# Varying an antibody Fv against a Metallibacterium RNA methyltransferase

The starting design was an antibody Fv of 232 residues, modelled against strands and adjoining loops of an RNA methyltransferase from Metallibacterium.

Target sequence, possibly a single domain: MCLGIPMQVVHGDEWSALCLADGSQRRVHMALVGAQDAGTWLLVQQDTAREVLSAAQAREIKQALAGVAAALRGETDLARYFGDLGSAPPRAPGH

Starting design: VH: QVQLVQSGAEVKKPGSSVKVSCKASGYTITDYLIEWVRQAPGQGLEWMGIISLDDDFIDYNQRFKGRVTITADESTSTAYMELSSLRSEDTAVYYCARSDGGKLLRFDLWGQGTLVTVSS VL: DIVMTQTPLSLSVTPGQPASISCRSSQSVPFVNGKYLLHWYLQKPGQSPQLLIYEASNRFSGVPDRFSGSGSGTDFTLKISRVEAEDVGVYYCMQVNSSTSTFGQGTKLEIK

Structures and mutational effects alike came from computation, not from experiment. Numbering is sequential along each chain; binder residues carry the prefix VH or VL, and unprefixed residues belong to the target.

CDR-H2 lay across His11, Leu18, Gln25 and Arg27, while CDR-H3 reached Val10 and Gln25. CDR-L1 met Gln8, Leu20 and Ala38, and CDR-L3 ran beside His11, Gly12 and Asp37. This design served as the first lead.

## Trial 1: VL F31E

VL Phe31, in CDR-L1, formed a hydrogen bond from its backbone to Gln8. For the F31E variant, predicted affinity rose relative to the starting design, and it became the current lead.

The glutamate only grazed Gln8 and Gly39, so the contacts did not explain the gain. A polar side chain may simply have suited this position better than an aromatic ring.

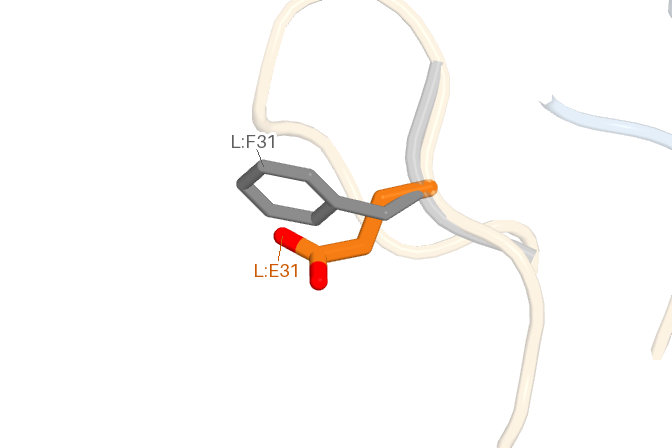
VL F31E, with the old side chain gray and the new one orange; target residues, blue in close-ups, are too distant to be drawn here. These views use one predicted model apiece and draw its polar contacts as dashes; some don't hold up in repeat predictions, and the text doesn't count them.

## Trial 2: VH G102R

VH Gly102, in CDR-H3, had marginal contact with Leu20, Gly23 and Gln25. Versus the current lead, the G102R variant was predicted to be an equally good binder, and it was not kept.

Arginine rested against the same residues more fully. The cost of ordering a long, flexible side chain may have offset the added contact.

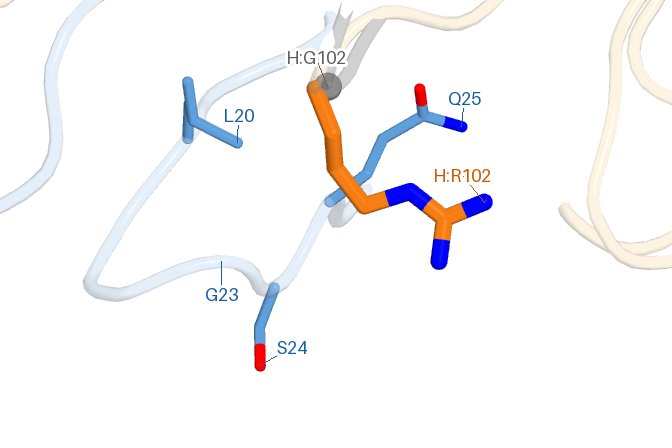
VH G102R beside target Leu20, Gly23 and Gln25.

## Trial 3: VL S98L

VL Ser98, in CDR-L3, shared a backbone-to-backbone hydrogen bond with Gly12 and lay against Asp37. With S98L, the Fv was expected to bind much like the current lead, which stayed in place.

Leucine contacted Gly12, Ala35, Gln36 and Asp37, while the bond to Gly12 passed to VL Ser99. The loop seemed to have exchanged one arrangement for another of similar worth.

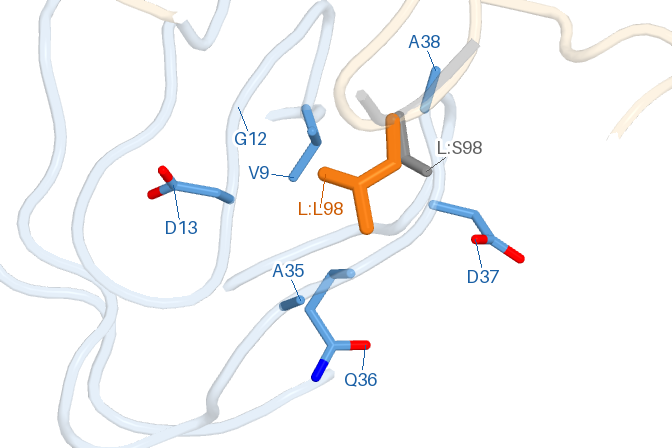
VL S98L with target Gly12, Ala35, Gln36 and Asp37.

## Trial 4: VH G101F

VH Gly101, in CDR-H3, hydrogen-bonded to Gln25 through its backbone. The G101F variant's computed affinity sank below that of the current lead, and the mutation was dropped.

The ring covered Val10, Leu18, Cys19, Leu20 and Gln25, but Gln25 lost its hydrogen bonds to both this position and VH Asp55. Phenylalanine probably matched the hydrophobic patch in character while being bulky enough to disturb its neighbours.

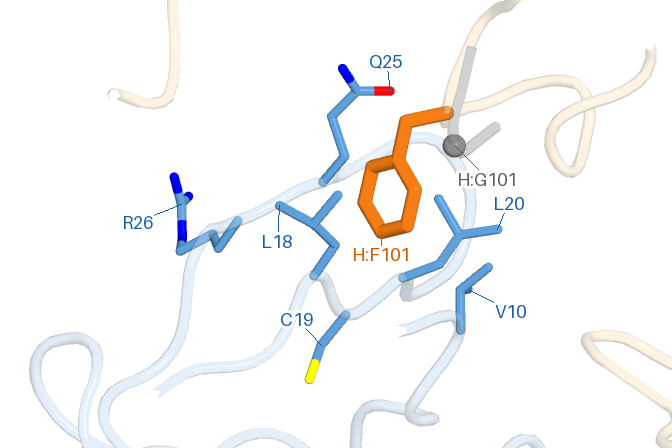
VH G101F among target Val10, Leu18, Leu20 and Gln25.

## Trial 5: VH F57M

VH Phe57, in CDR-H2, spread over His11, Ser16, Ala17, Leu18 and Arg27. Its replacement by methionine greatly worsened predicted binding, so phenylalanine stayed.

Methionine reached only His11 and Leu18. VH Trp47 and VH Asp59 lost their packing against His11, and VH Asp55 its bond to Gln25. New contacts, including a salt bridge from VH Asp55 to Arg27, apparently could not replace a broad, rigid ring.

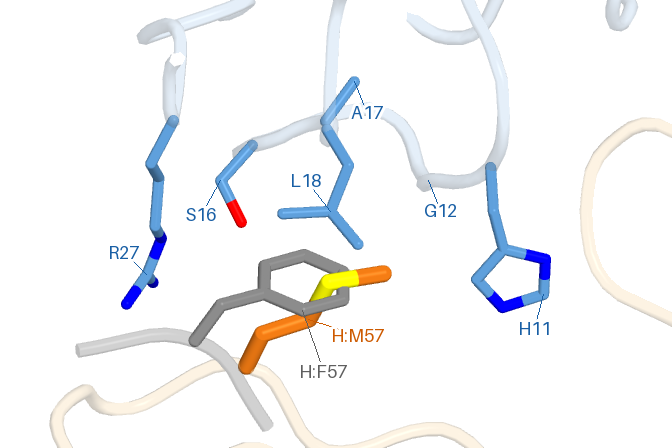
VH F57M with target His11, Ser16, Ala17, Leu18 and Arg27.

## Trial 6: VL S99R

VL Ser99, in CDR-L3, only brushed His11 and Gly12. For the S99R variant, modelled affinity rose relative to the current lead, and the mutation was carried forward.

Arginine extended to Asp13. A long, positive side chain plausibly suited the acidic loop formed by Asp13 and Glu14.

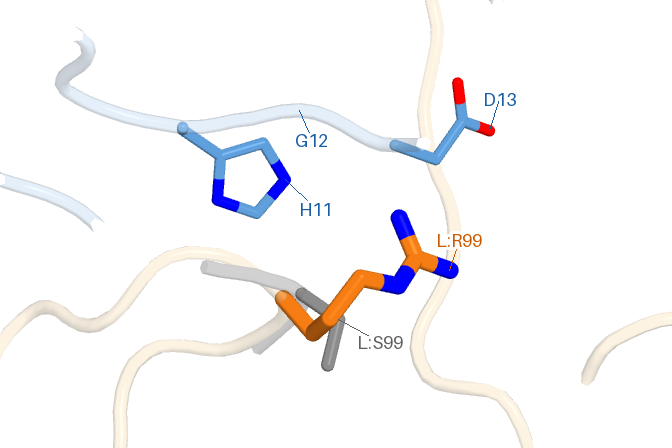
VL S99R near target His11, Gly12 and Asp13.

## Trial 7: VL N33D

VL Asn33, in CDR-L1, made a backbone hydrogen bond to Gln8. Versus the current lead, the N33D variant was predicted to bind about equally well, and the lead was unchanged.

Aspartate preserved the bond, as was reasonable for a main-chain interaction and a side chain of similar size.

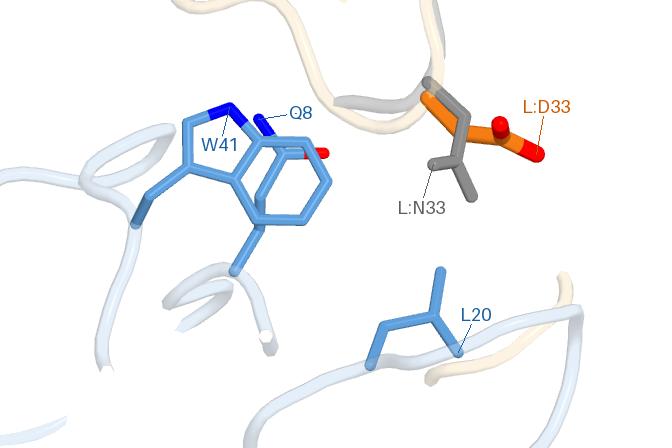
VL N33D with target Gln8, Leu20 and Trp41.

## Trial 8: VH D59S and VH L104N

VH Asp59, in CDR-H2, lay against His11 and hydrogen-bonded to it, despite the nearby like charge of Asp13. VH Leu104, in CDR-H3, scarcely reached Leu20. With D59S and L104N together, the Fv was expected to bind far more loosely than the current lead, and neither was kept.

Serine retained only faint contact with His11, and asparagine had no stable partner. Hydrogen bonds from VH to Gln25 and Arg27 also disappeared, although VL Arg99 gained a salt bridge to Glu14. The weakened hold on His11 was a plausible cause, but neither mutation was tested alone.

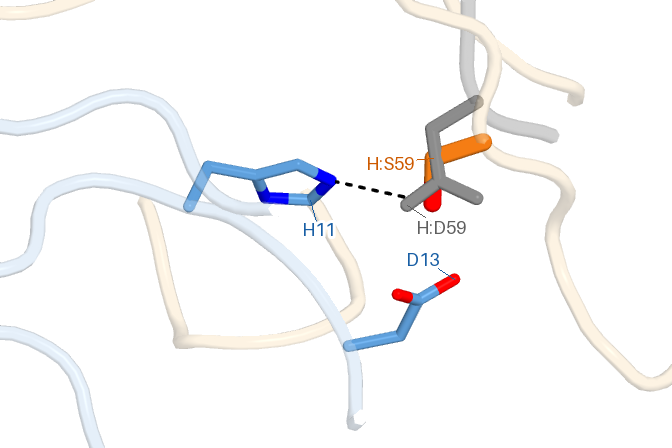
VH D59S beside target His11 and Asp13.

## Trial 9: VL S98M

In the current lead, VL Ser98 made backbone hydrogen bonds to His11 and Gly12 and touched Asp37. The S98M variant's predicted affinity sank far below that of the lead, so serine remained.

Methionine kept the Gly12 bond and lay along Ala35, Gln36 and Asp37, while VL Asn97 took over the His11 bond. These contacts did not explain so large a loss, since leucine had been tolerated on a similar surface, albeit before VL Arg99 was present.

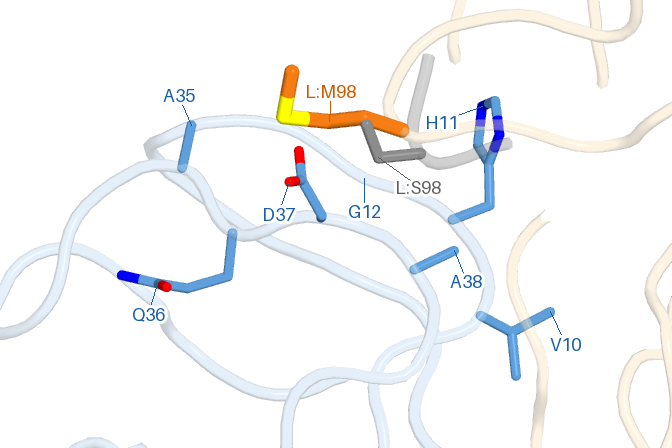
VL S98M with target His11, Gly12, Ala35, Gln36 and Asp37.

## Trial 10: VH G101V

VH Gly101 still offered only its backbone hydrogen bond to Gln25. Substituting valine improved computed binding over the current lead, and G101V was adopted.

Valine settled against Val10, Leu18, Leu20 and Gln25. VH Asp55 kept the Gln25 bond it had lost with phenylalanine here, and added a backbone bond to Arg27. The comparison suggested that the patch rewarded a hydrophobic group compact enough to leave CDR-H2's hydrogen bonds intact.

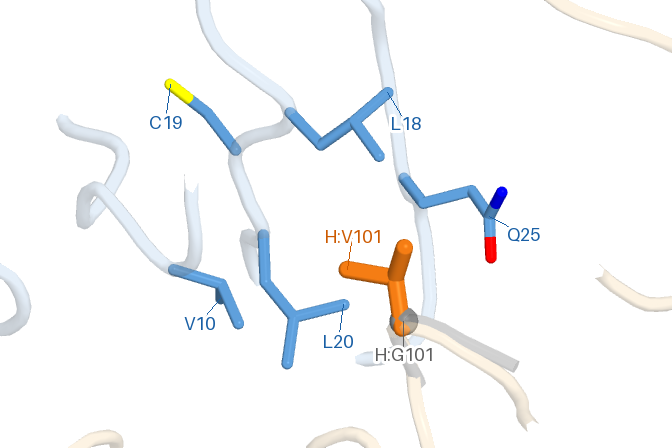
VH G101V among target Val10, Leu18, Leu20 and Gln25.

## Trial 11: VH D55E and VL S98L

VH Asp55, in CDR-H2, touched Leu18 and hydrogen-bonded to Gln25 and Arg27, while VL Ser98 engaged His11, Gly12 and Asp37. For the variant combining D55E and S98L, predicted affinity fell steeply relative to the current lead, and both were discarded.

Glutamate made no lasting contact, and leucine merely skimmed Asp37 and Ala38. Because S98L alone had been neutral, the longer acid was the likelier cause. The lead had changed since then, however, so leucine could also have contributed.

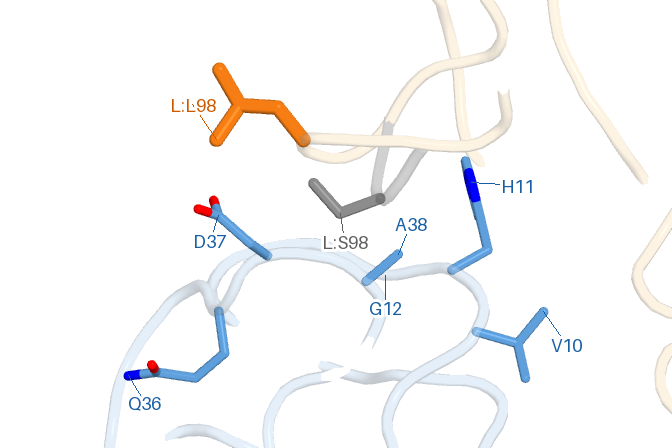
VL S98L near target His11, Gly12, Asp37 and Ala38.

## Trial 12: VL N33D and VL V96R

VL Asn33 retained its backbone bond to Gln8, and VL Val96, in CDR-L3, lay just within reach of Val10 and Ala38. Versus the current lead, the variant with N33D and V96R was predicted to be the stronger binder, and both were carried forward.

Aspartate kept the Gln8 bond, and arginine only grazed His11 and Ala38. Nearby, VL Val32 gained contact with Val10, and VL Asn97 met Asp37 and bonded to the Ala38 backbone, while VL Ser98 gave up its earlier backbone bonds and Asp37 contact. The earlier neutrality of N33D hinted that arginine acted by resettling CDR-L3, but V96R was never isolated.

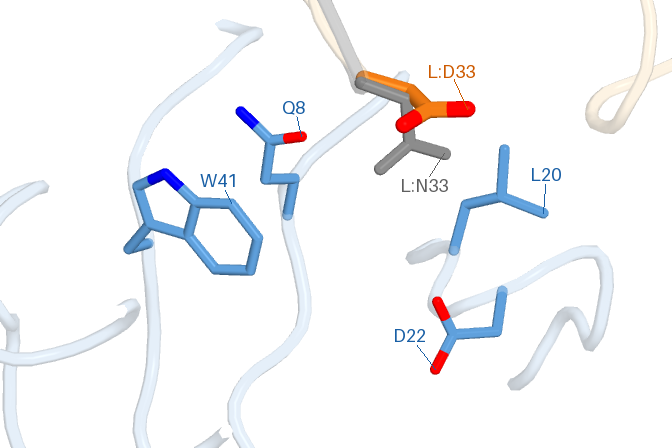
VL N33D with target Gln8, Leu20, Asp22 and Trp41.

## Trial 13: VH D55N and VL E31T

VH Asp55 now lay against Leu18 and Arg27 and bonded to Gln25, while VL Glu31 made a backbone bond to Gln8. With D55N and E31T, the Fv was expected to bind about as tightly as the current lead, which was retained.

Asparagine kept the packing and traded the Gln25 bond for a backbone bond to Arg27; threonine preserved the Gln8 bond. Unless opposing effects cancelled, neither position required a negative charge.

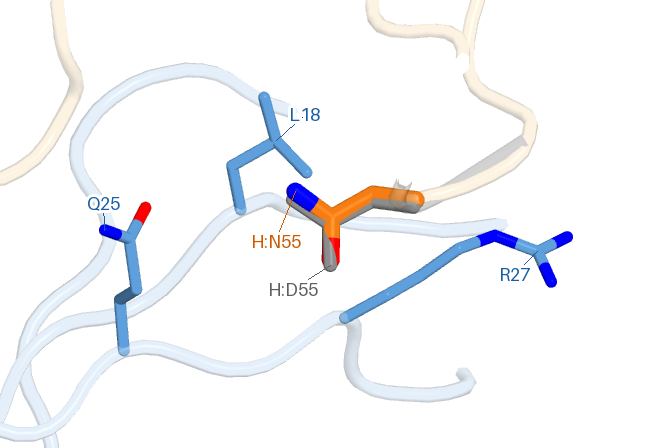
VH D55N beside target Leu18, Gln25 and Arg27.

## Trial 14: VH L33Y and VH D100Y

VH Leu33, in CDR-H1, had slight contact with Leu18, as did VH Asp100, in CDR-H3, with Gln25. With L33Y and D100Y, modelled affinity sank below that of the current lead, and the pair was dropped.

VH Tyr33 reached Leu18 and bonded to Arg27, whereas VH Tyr100 found no consistent partner. VH Asp54 and VH Asp56 gained salt bridges to Arg27, but VH Asp55 lost its hold on Leu18, Gln25 and Arg27. That loss may have outweighed the gains, though it could not be assigned to either tyrosine.

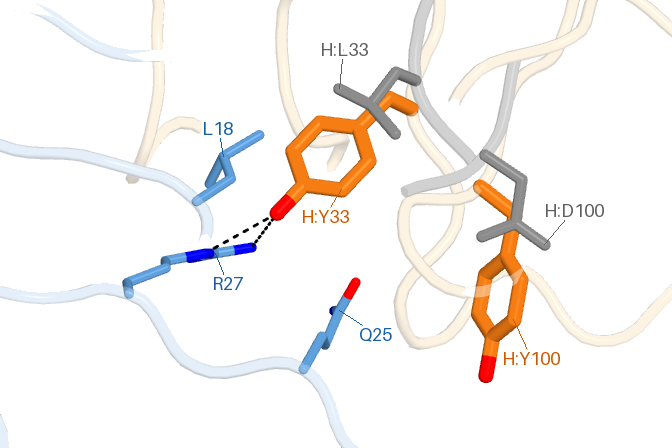
VH L33Y and VH D100Y with target Leu18, Gln25 and Arg27.

## Trial 15: VH L105H

VH Leu105, in CDR-H3, rested on Val10. Histidine in its place greatly worsened predicted binding relative to the current lead, and leucine was kept.

Histidine contacted His11 instead. VH Trp47 lost His11, and VH Asp55 lost Leu18 and Gln25, although VL Ser98 gained contacts. A polar ring probably both removed useful hydrophobic contact and disturbed the arrangement around His11.

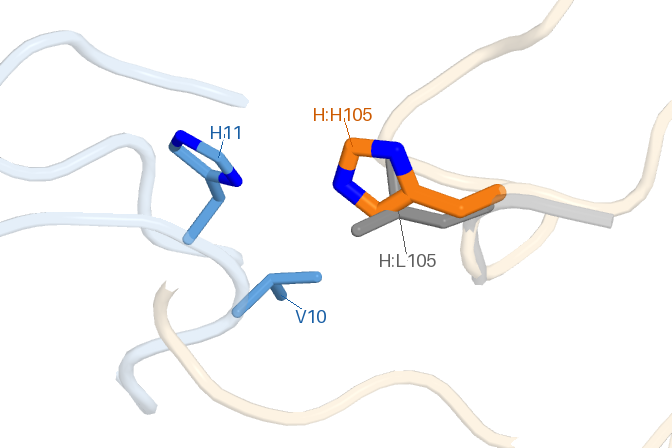
VH L105H beside target Val10 and His11.

## The final design and what the target favors

The best design was the lead from trial 12, carrying VH G101V and VL F31E, N33D, V96R and S99R. Its predicted binding was far better than that of the start, and its interface was modelled with confidence.

Final design: VH: QVQLVQSGAEVKKPGSSVKVSCKASGYTITDYLIEWVRQAPGQGLEWMGIISLDDDFIDYNQRFKGRVTITADESTSTAYMELSSLRSEDTAVYYCARSDVGKLLRFDLWGQGTLVTVSS VL: DIVMTQTPLSLSVTPGQPASISCRSSQSVPEVDGKYLLHWYLQKPGQSPQLLIYEASNRFSGVPDRFSGSGSGTDFTLKISRVEAEDVGVYYCMQRNSRTSTFGQGTKLEIK

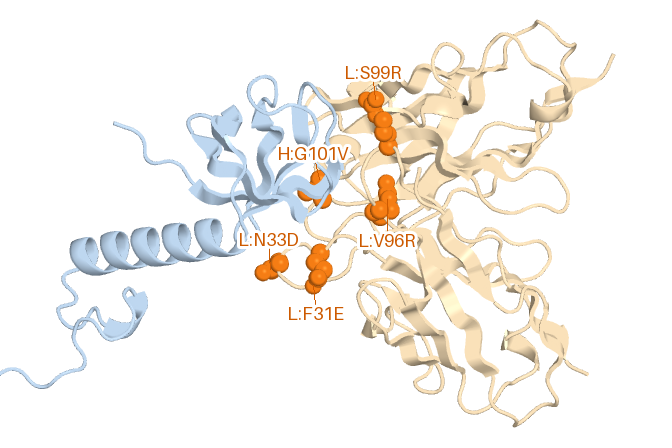
The final complex, with the target pale blue, the binder pale orange and side chains that differ from the start as orange spheres.

The predictions favored an interface centred on Val10, His11 and Leu18. It called for a broad aromatic ring at VH 57, a compact hydrophobic side chain at VH 101 and an aliphatic one at VH 105. His11 was surrounded by VH Trp47, VH Ile50, VH Phe57 and the hydrogen-bonding VH Asp59. Beside Gln25 and Arg27, VH 55 appeared to need a short polar residue, either aspartate or asparagine.

On the light chain, the predictions favored arginine at VL 99, which formed salt bridges to Asp13 and Glu14 in the final model. Polar residues suited VL 31 and VL 33, whose backbones held Gln8, and arginine at VL 96 was supported as a pair with VL Asp33.

They argued against a bulky ring at VH 101, histidine at VH 105, and methionine at VH 57 or VL 98. More generally, they disfavored new contacts gained at the expense of the packing around His11 and the seating of VH 55 against the target.